This site on a phage ABA sandwich domain-containing protein from Bacillaceae mixes greasy side chains with charged and polar ones, across helices, strands and loops. A binder has to cover the nonpolar surface without stranding polar groups that would otherwise bond to water. All structures and binding effects here are computed rather than measured.

Target sequence: MDKTEIIARRILGWKLNRWDRWYDPETKQFISVADFQPAHRLEHALMIVNRLKQTGYDYKVIENHHVCFNGICASGASLAEAITEAAYAIADNSQVADGWL

Starting nanobody: QVQLVESGGGVVQAGGSLRLSCAASGSPLSDYFNAWYRQAPGNVRRLVAAILRDDGAPNYEDSVRGRFTISRDNAENTVSLQMNSLKPEDTAIYYCNVVKNFFRSRGDEESWGQGTQVTVSS

Predicted structure:
């Protein structure tokens, strides 16, 4: 399971169907797996930031693409990459069960 | 349904400034992610700056950080983009956008303005 998939499942609460579509229970939307690219699209990364803040994380951007969520920090070549890496570190250590449709 | 009207585009010399404004009607901007996108000729539309839905914090693409400032006036229900130190590569059509999520949702949860041209001459 790649980084993007782990983030989608464990942070965003999305569920994957057998046609490679994510389902977001909050908005009731289907999203193509290929369309979710948080390491390359800052707006996708900002959805992750918003979700983590809603669950109580404190988001900090420290110069040169270094981001922290509470004490879990990462860097990247871009802000989007840095957010994705920090979010993956949170999600990879999560005990949230992976959801399927 | 949110309706958006952009203004403030124009032609400016490199190093100059412009302020774009986006007036919203129908719903409060604070209920949405607020964003400015731009589309240069021959390219896809790309995010420039956004205000987070939860706390209104601004975020910027790397190429504009330090030069552009996004802000929201909740009383006037407007979002603005102050663009300083403009470069020829900033030439594009700029679009105001509101969404509940940055993926496509139902039409009543996403709106775009018609776009405003910004041209930066060298």
């Amino acid at each position: 399971m790649d980084k993007t998939e782990i983030i989608a499942r464990r942070i965003l609460g999305w569920k994957l169907n057998r046609w490679d579509r994510w389902y977001d229970p909050e908005t009731k939307q289907f999203i193509s797996v290929a369309d979710f690219q948080p390491a390359h699209r800052l707006e996708h990364a900002l959805m992750i930031v918003n979700r983590l803040k809603q669950t109580g994380y404190d988001y900090k951007v420290i110069e040169n693409h270094h981001v922290c969520f509470n004490g879990i920090c990462a860097s990247g070549a871009s802000l989007a990459e840095a957010i994705t890496e920090a979010a993956y570190a949170i999600a990879d250590n999560s005990q949230v069960a992976d959801g399927w449709l | 349904q949110v309706q958006l009207v952009e203004s403030g585009g124009g032609v400016v010399q490199a190093g100059g400034s412009l302020r774009l404004s986006c007036a919203a009607s129908g719903s409060p901007l604070s209920d949405y992610f607020n964003a400015w996108y731009r589309q240069a000729p021959g390219n896809v539309r790309r995010l420039v700056a956004a205000i987070l839905r939860d706390d209104g914090a601004p975020n910027y693409e790397d190429s504009v950080r330090g030069r552009f400032t996004i802000s929201r006036d909740n009383a006037e229900n407007t979002v603005s983009l102050q663009m300083n130190s403009l470069k020829p590569e900033d030439t594009a059509i700029y679009y105001c956008n509101v969404v509940k999520n940055f993926f496509r949702s139902r039409g009543d949860e996403e709106s775009w303005g018609q776009g405003t041209q910004v041209t930066v001459s060298s």

Numbering runs sequentially along each chain, not by an antibody scheme. Every replacement is in the binder, and each mutant is built on and compared with the reference, the best design so far.

## Mutant 1

The A50→T, N101→R mutant is predicted to lose much of its affinity. In the reference, binder A50 in CDR2 grazes target L46, and N101 in CDR3 rests against target M47. Larger polar side chains may suit these nonpolar neighbors poorly, but the mutant has no reliable pose to check.

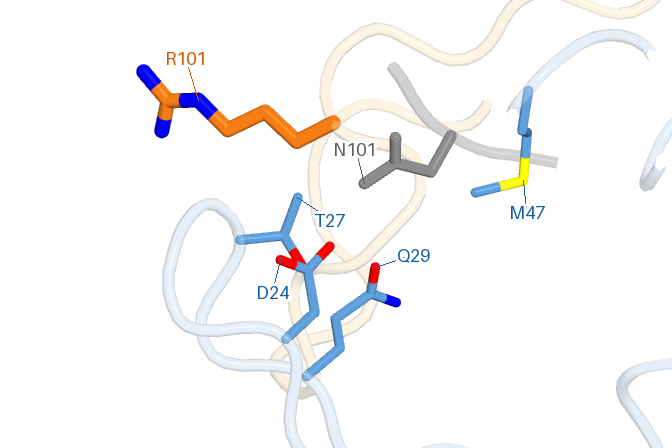
N101→R laid onto the earlier pose near target D24, T27, Q29 and M47, with the old side chain gray, the new orange and target residues blue. These views use one predicted model apiece and draw its polar contacts as dashes; a bond that most other predictions lack is treated as absent in the text.

## Mutant 2

With R53→K and R104→P, predicted engagement intensifies. CDR2 position 53 still brushes target N50 but leaves Q54. CDR3 position 104 trades a backbone hydrogen bond to target Q29 for a light touch, and binder N101 leaves target M47. These losses cannot explain a gain, though proline may stiffen the loop usefully. Both replacements enter the reference.

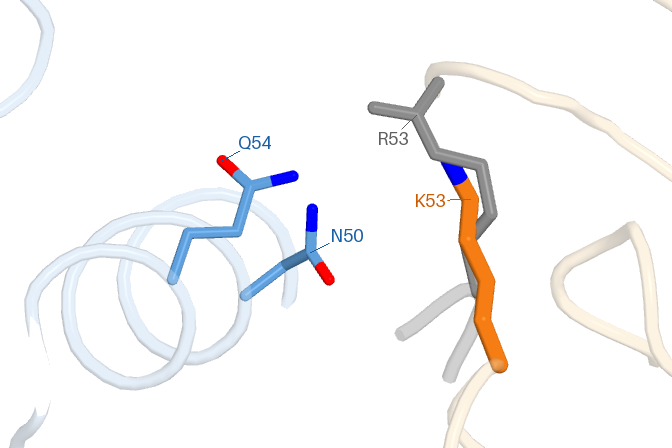
R53→K beside target N50 and Q54.

## Mutant 3

Should the binder carry L52→T, its affinity is expected to fall sharply. The CDR2 leucine lies against target L46, V49 and Y59, whereas the mutant cannot be placed with confidence. Threonine is probably too short and polar for this patch.

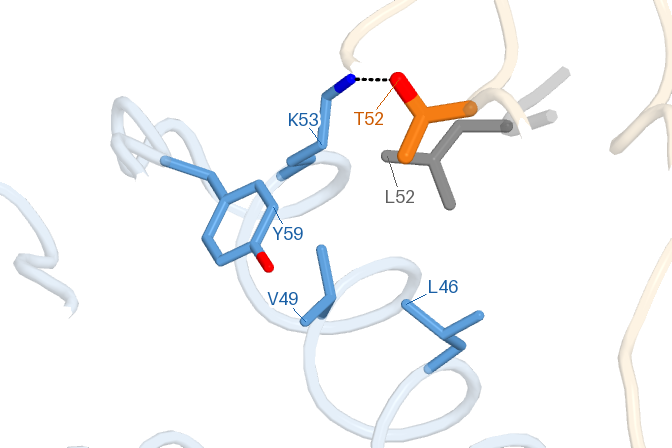
L52→T with target L46, V49, K53 and Y59.

## Mutant 4

The A50→L, N59→R mutant is predicted to lose substantial affinity. Binder N59, in CDR2, sits against target L46 and hydrogen-bonds to target Y59, while A50 just reaches the same leucine. No dependable pose emerges; either larger side chain could crowd this region.

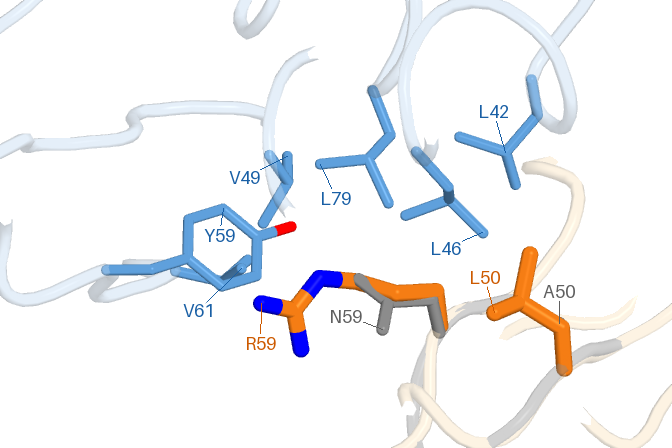
N59→R and A50→L laid onto the earlier pose near target L42, L46, Y59 and V61.

## Mutant 5

With N59→L and F102→K, modelled engagement fades steeply, leaving the pose uncertain. Leucine cannot make asparagine's hydrogen bond to target Y59, and lysine puts a charge where the CDR3 phenylalanine covers target E43 and M47. Either could be responsible.

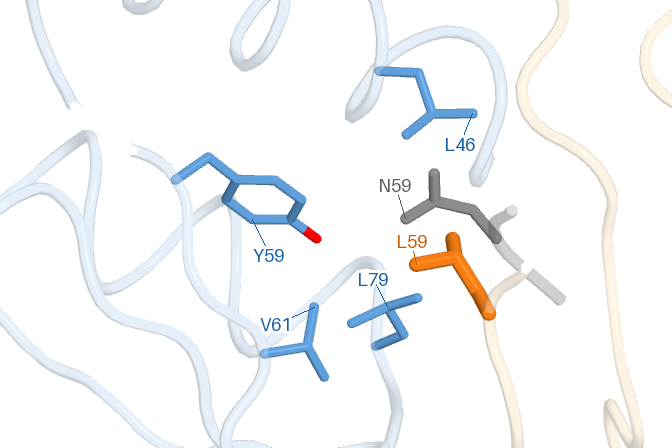
N59→L near target L46, Y59, V61 and L79.

## Mutant 6

Should the binder carry D55→V and N59→D, its predicted affinity drops greatly, with no trustworthy pose. Valine cannot keep the CDR2 salt bridge to target K53, and aspartate brings charge beside target L46. Every replacement of binder N59 has a companion, so its own importance remains an inference.

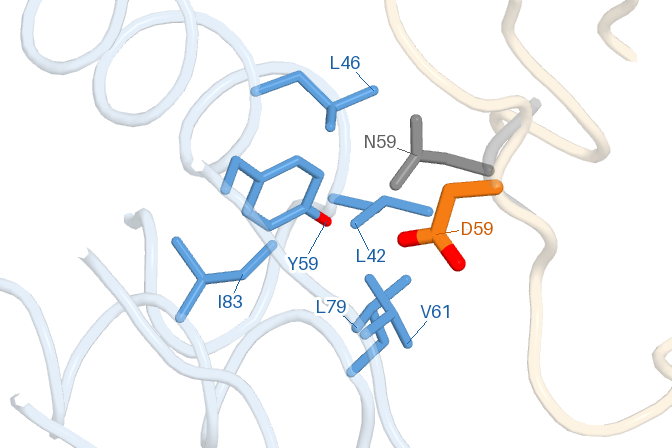
N59→D laid onto the earlier pose near target L46, Y59, V61 and L79.

## Mutant 7

The F33→N mutant is predicted to gain affinity. The CDR1 ring merely leans on target N50, whereas asparagine hydrogen-bonds to it, plausibly a better match for an amide. Binder F102 also gains target L46 and P104 settles against target Q29 and I31, while E61 leaves target L42. This becomes the reference.

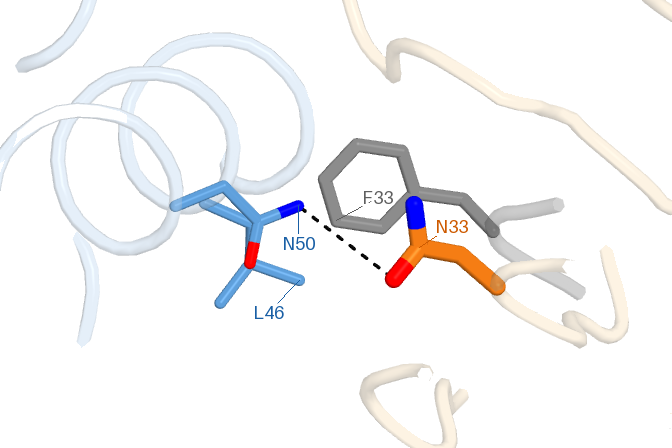
F33→N beside target L46 and N50.

## Mutant 8

With L52→Y and R106→P, predicted engagement weakens greatly and the placement is unreliable. Tyrosine may overfill leucine's spot against target L46 and Y59. Proline removes the CDR3 arginine lying against target Q29 and may also distort the loop.

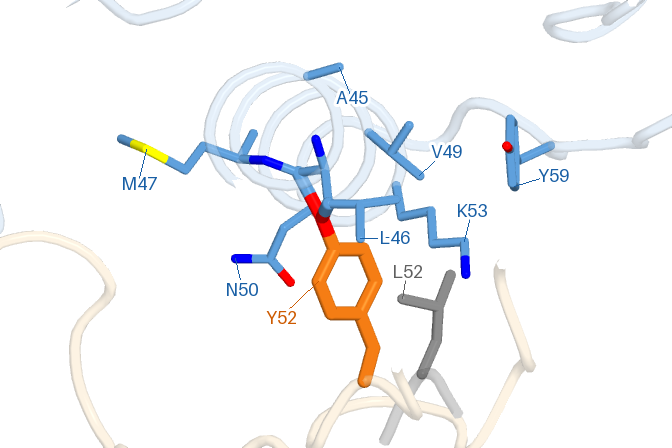
L52→Y near target L46, V49, N50 and Y59.

## Mutant 9

Should the binder carry F102→K and F103→S, its affinity is expected to plunge. Binder F102 covers target E43, L46 and M47, and F103 nestles among target W14, I31, D35, F36, H44 and M47. The mutant finds no convincing pose, probably because neither polar side chain can replace that buried aromatic surface.

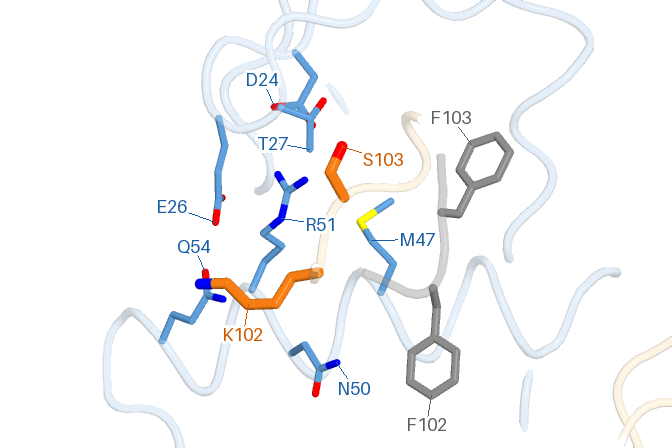
F102→K and F103→S laid onto the earlier pose near target M47, N50, R51 and Q54.

## Mutant 10

The V99→F mutant is predicted to lose much of its affinity. Neither side chain at this CDR3 position holds a target contact, yet binder P104 comes away from target Q29 and I31. The added bulk may act indirectly by reshaping the loop.

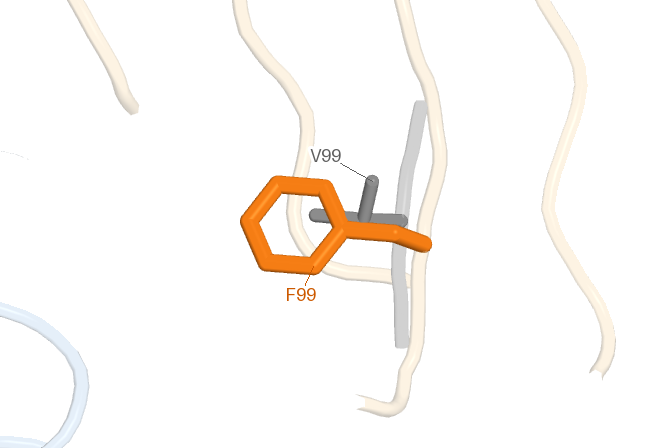
V99→F, with no target residue close enough to draw.

## Mutant 11

With D54→S and R106→L, computed engagement fades markedly. In CDR2, serine skims target N50 and K53 but lacks aspartate's attraction to that lysine. Leucine 106 only grazes target Q29, where arginine lies snugly. Binder F102 also loses target M47, and P104 loses target Q29 and I31, suggesting a loosened CDR3.

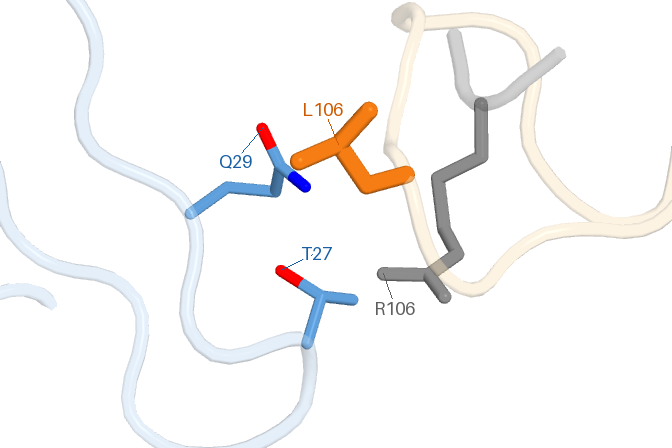
R106→L near target T27 and Q29.

## Mutant 12

Should the binder carry F103→W and S105→Q, its predicted affinity rises. Tryptophan keeps most of phenylalanine's pocket, gives up target W14, reaches E43 and hydrogen-bonds to H44. A ring bearing a donor seems suited to this partly polar pocket, although glutamine, which brushes target I31 as well as Q29, may share the credit.

Binder Y37 and R65 gain hydrogen bonds to target E43 and H65, respectively, and N59 presses against target Y59. Binder F102 leaves target E43, and P104 leaves target Q29 and I31. Both replacements join the reference.

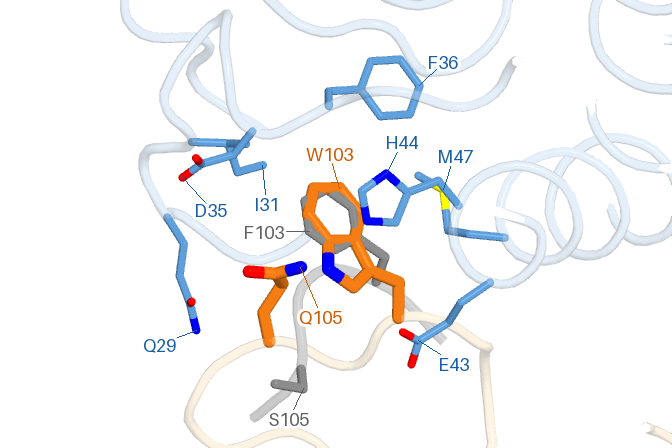
F103→W and S105→Q with target Q29, I31, D35, F36, E43, H44 and M47.

## Mutant 13

The N101→D mutant is predicted to lose affinity. Asparagine rests on target N50 and hydrogen-bonds to Q54; aspartate instead forms a salt bridge with target R51. Binder F102 shifts from target M47 to E43 and N50, and Y37 loses target E43. The new ion pair apparently does not repay that rearrangement.

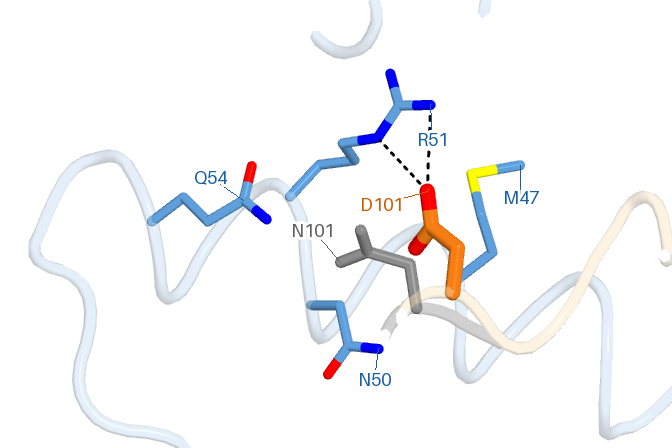
N101→D near target M47, N50, R51 and Q54.

## Mutant 14

With the reversions K53→R and Q105→S, predicted engagement fades. Position 53 has no lasting contact either way, and serine loses glutamine's faint touch on target I31. Binder R106 gains target T27, but Y37 and R65 lose their hydrogen bonds to target E43 and H65. At least one reverted position seems to matter indirectly.

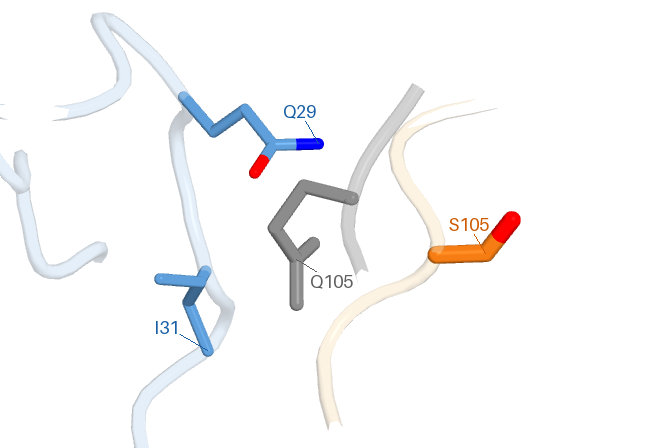
Q105→S near target Q29 and I31.

## Mutant 15

Should the binder carry V99→F and K100→G, its affinity is expected to hold about steady. Phenylalanine now reaches target L46, and the glycine backbone hydrogen-bonds to target N50, which lysine only skims. Other contacts trade off: binder N33 bonds to target N50 as N101 leaves it, and Y37 loses target E43. Glycine may accommodate the ring that is costly in mutant 10, though the reference has also changed since. Neither replacement is kept.

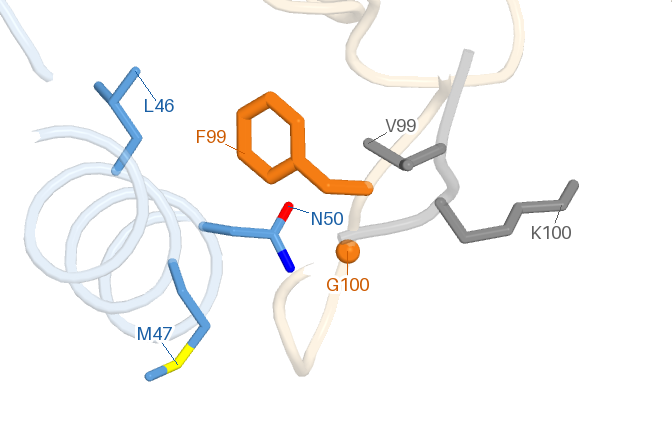
V99→F and K100→G beside target L46, M47 and N50.

## Mutant 16

The L29→V, K100→G mutant is predicted to lose affinity. CDR1 position 29 stays off the target, and glycine here only grazes target N50, as lysine does. Binder F102 and R65 find new contacts, but Y37 loses target E43 and D62 loses its hydrogen bond to the backbone of target L79, which may outweigh them.

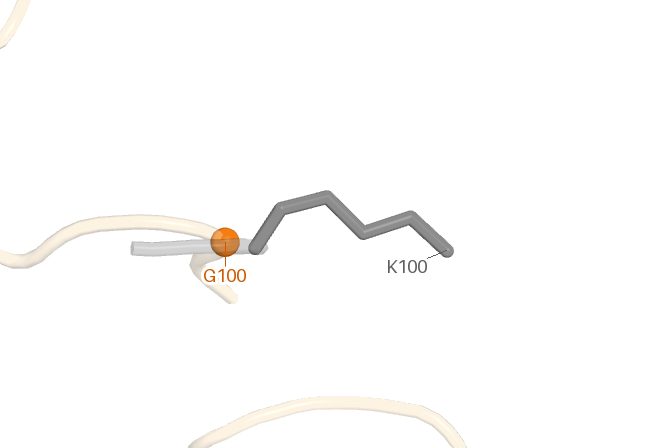
K100→G, with no target residue near enough to draw.

## Mutant 17

With P58→L and F102→Y, modelled engagement falls off sharply. CDR2 position 58 loses its slight touch on target V61. Tyrosine keeps target L46 but loses M47 and the backbone hydrogen bond to N50. Binder Y37, N101 and W103 also shed contacts. The hydroxyl may disturb the ring's seating, or losing proline may loosen CDR2.

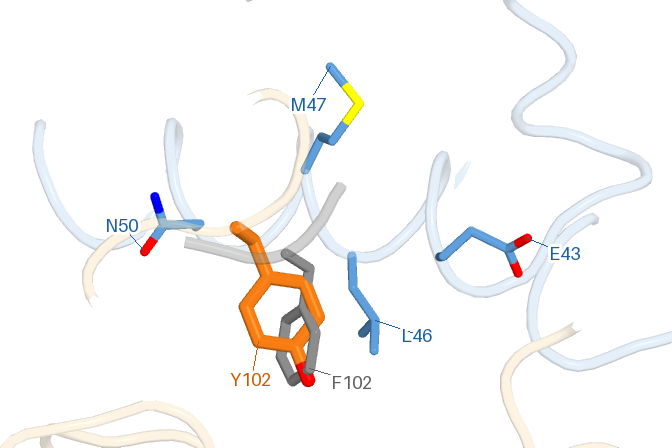
F102→Y near target E43, L46, M47 and N50.

## Mutant 18

Should the binder carry L29→V alone, its predicted affinity falls. Neither side chain steadily contacts the target, and binder N101 slips off target N50. The contacts explain little, but this replacement could account for mutant 16's decline without K100→G.

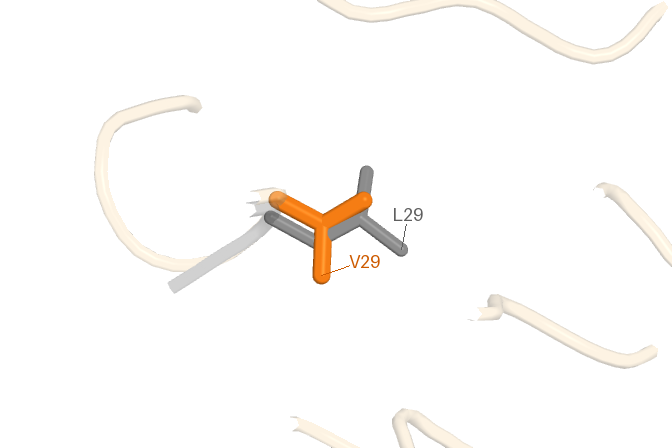
L29→V, with no target residue close enough to draw.

## What the target asks of a binder

The best design is mutant 12, carrying F33→N, R53→K, F103→W, R104→P and S105→Q. It is predicted to bind far better than the starting nanobody, through a confidently modelled interface.

Final sequence: QVQLVESGGGVVQAGGSLRLSCAASGSPLSDYNNAWYRQAPGNVRRLVAAILKDDGAPNYEDSVRGRFTISRDNAENTVSLQMNSLKPEDTAIYYCNVVKNFWPQRGDEESWGQGTQVTVSS

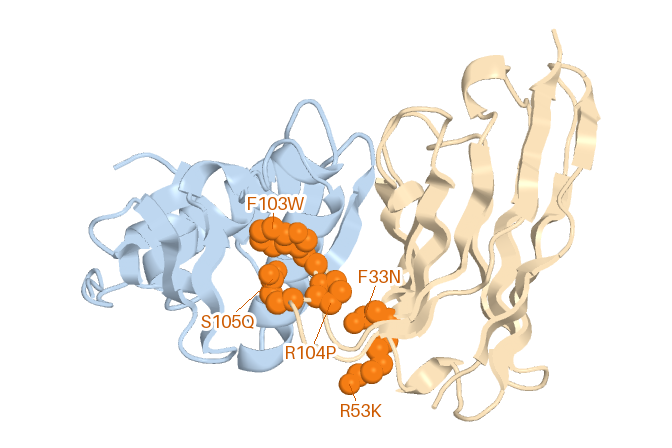
The final complex, with the target pale blue, the binder pale orange and side chains that differ from the start as orange spheres.

The predictions favor an aromatic pair in CDR3: F102 over target L46 and M47, and W103 among target I31, F36 and M47, bonding to H44. Near target N50, they favor neutral amides at binder positions 33 and 101.

In CDR2, the favored designs keep a medium-sized hydrophobe, L52, and a small amide, N59, against target Y59, with D55 pairing with target K53. The framework adds polar anchors: Y37 to target E43, and D62 and R65 to target H65. Binder R106 holds target Q29 through a backbone hydrogen bond.

The predictions argue against a small polar residue at binder position 52, charge at 101, stripping out the aromatic pair and, less certainly, bulk at 50 or 52. They also counsel against shrinking L29 or enlarging V99 alone, even though neither steadily touches the target.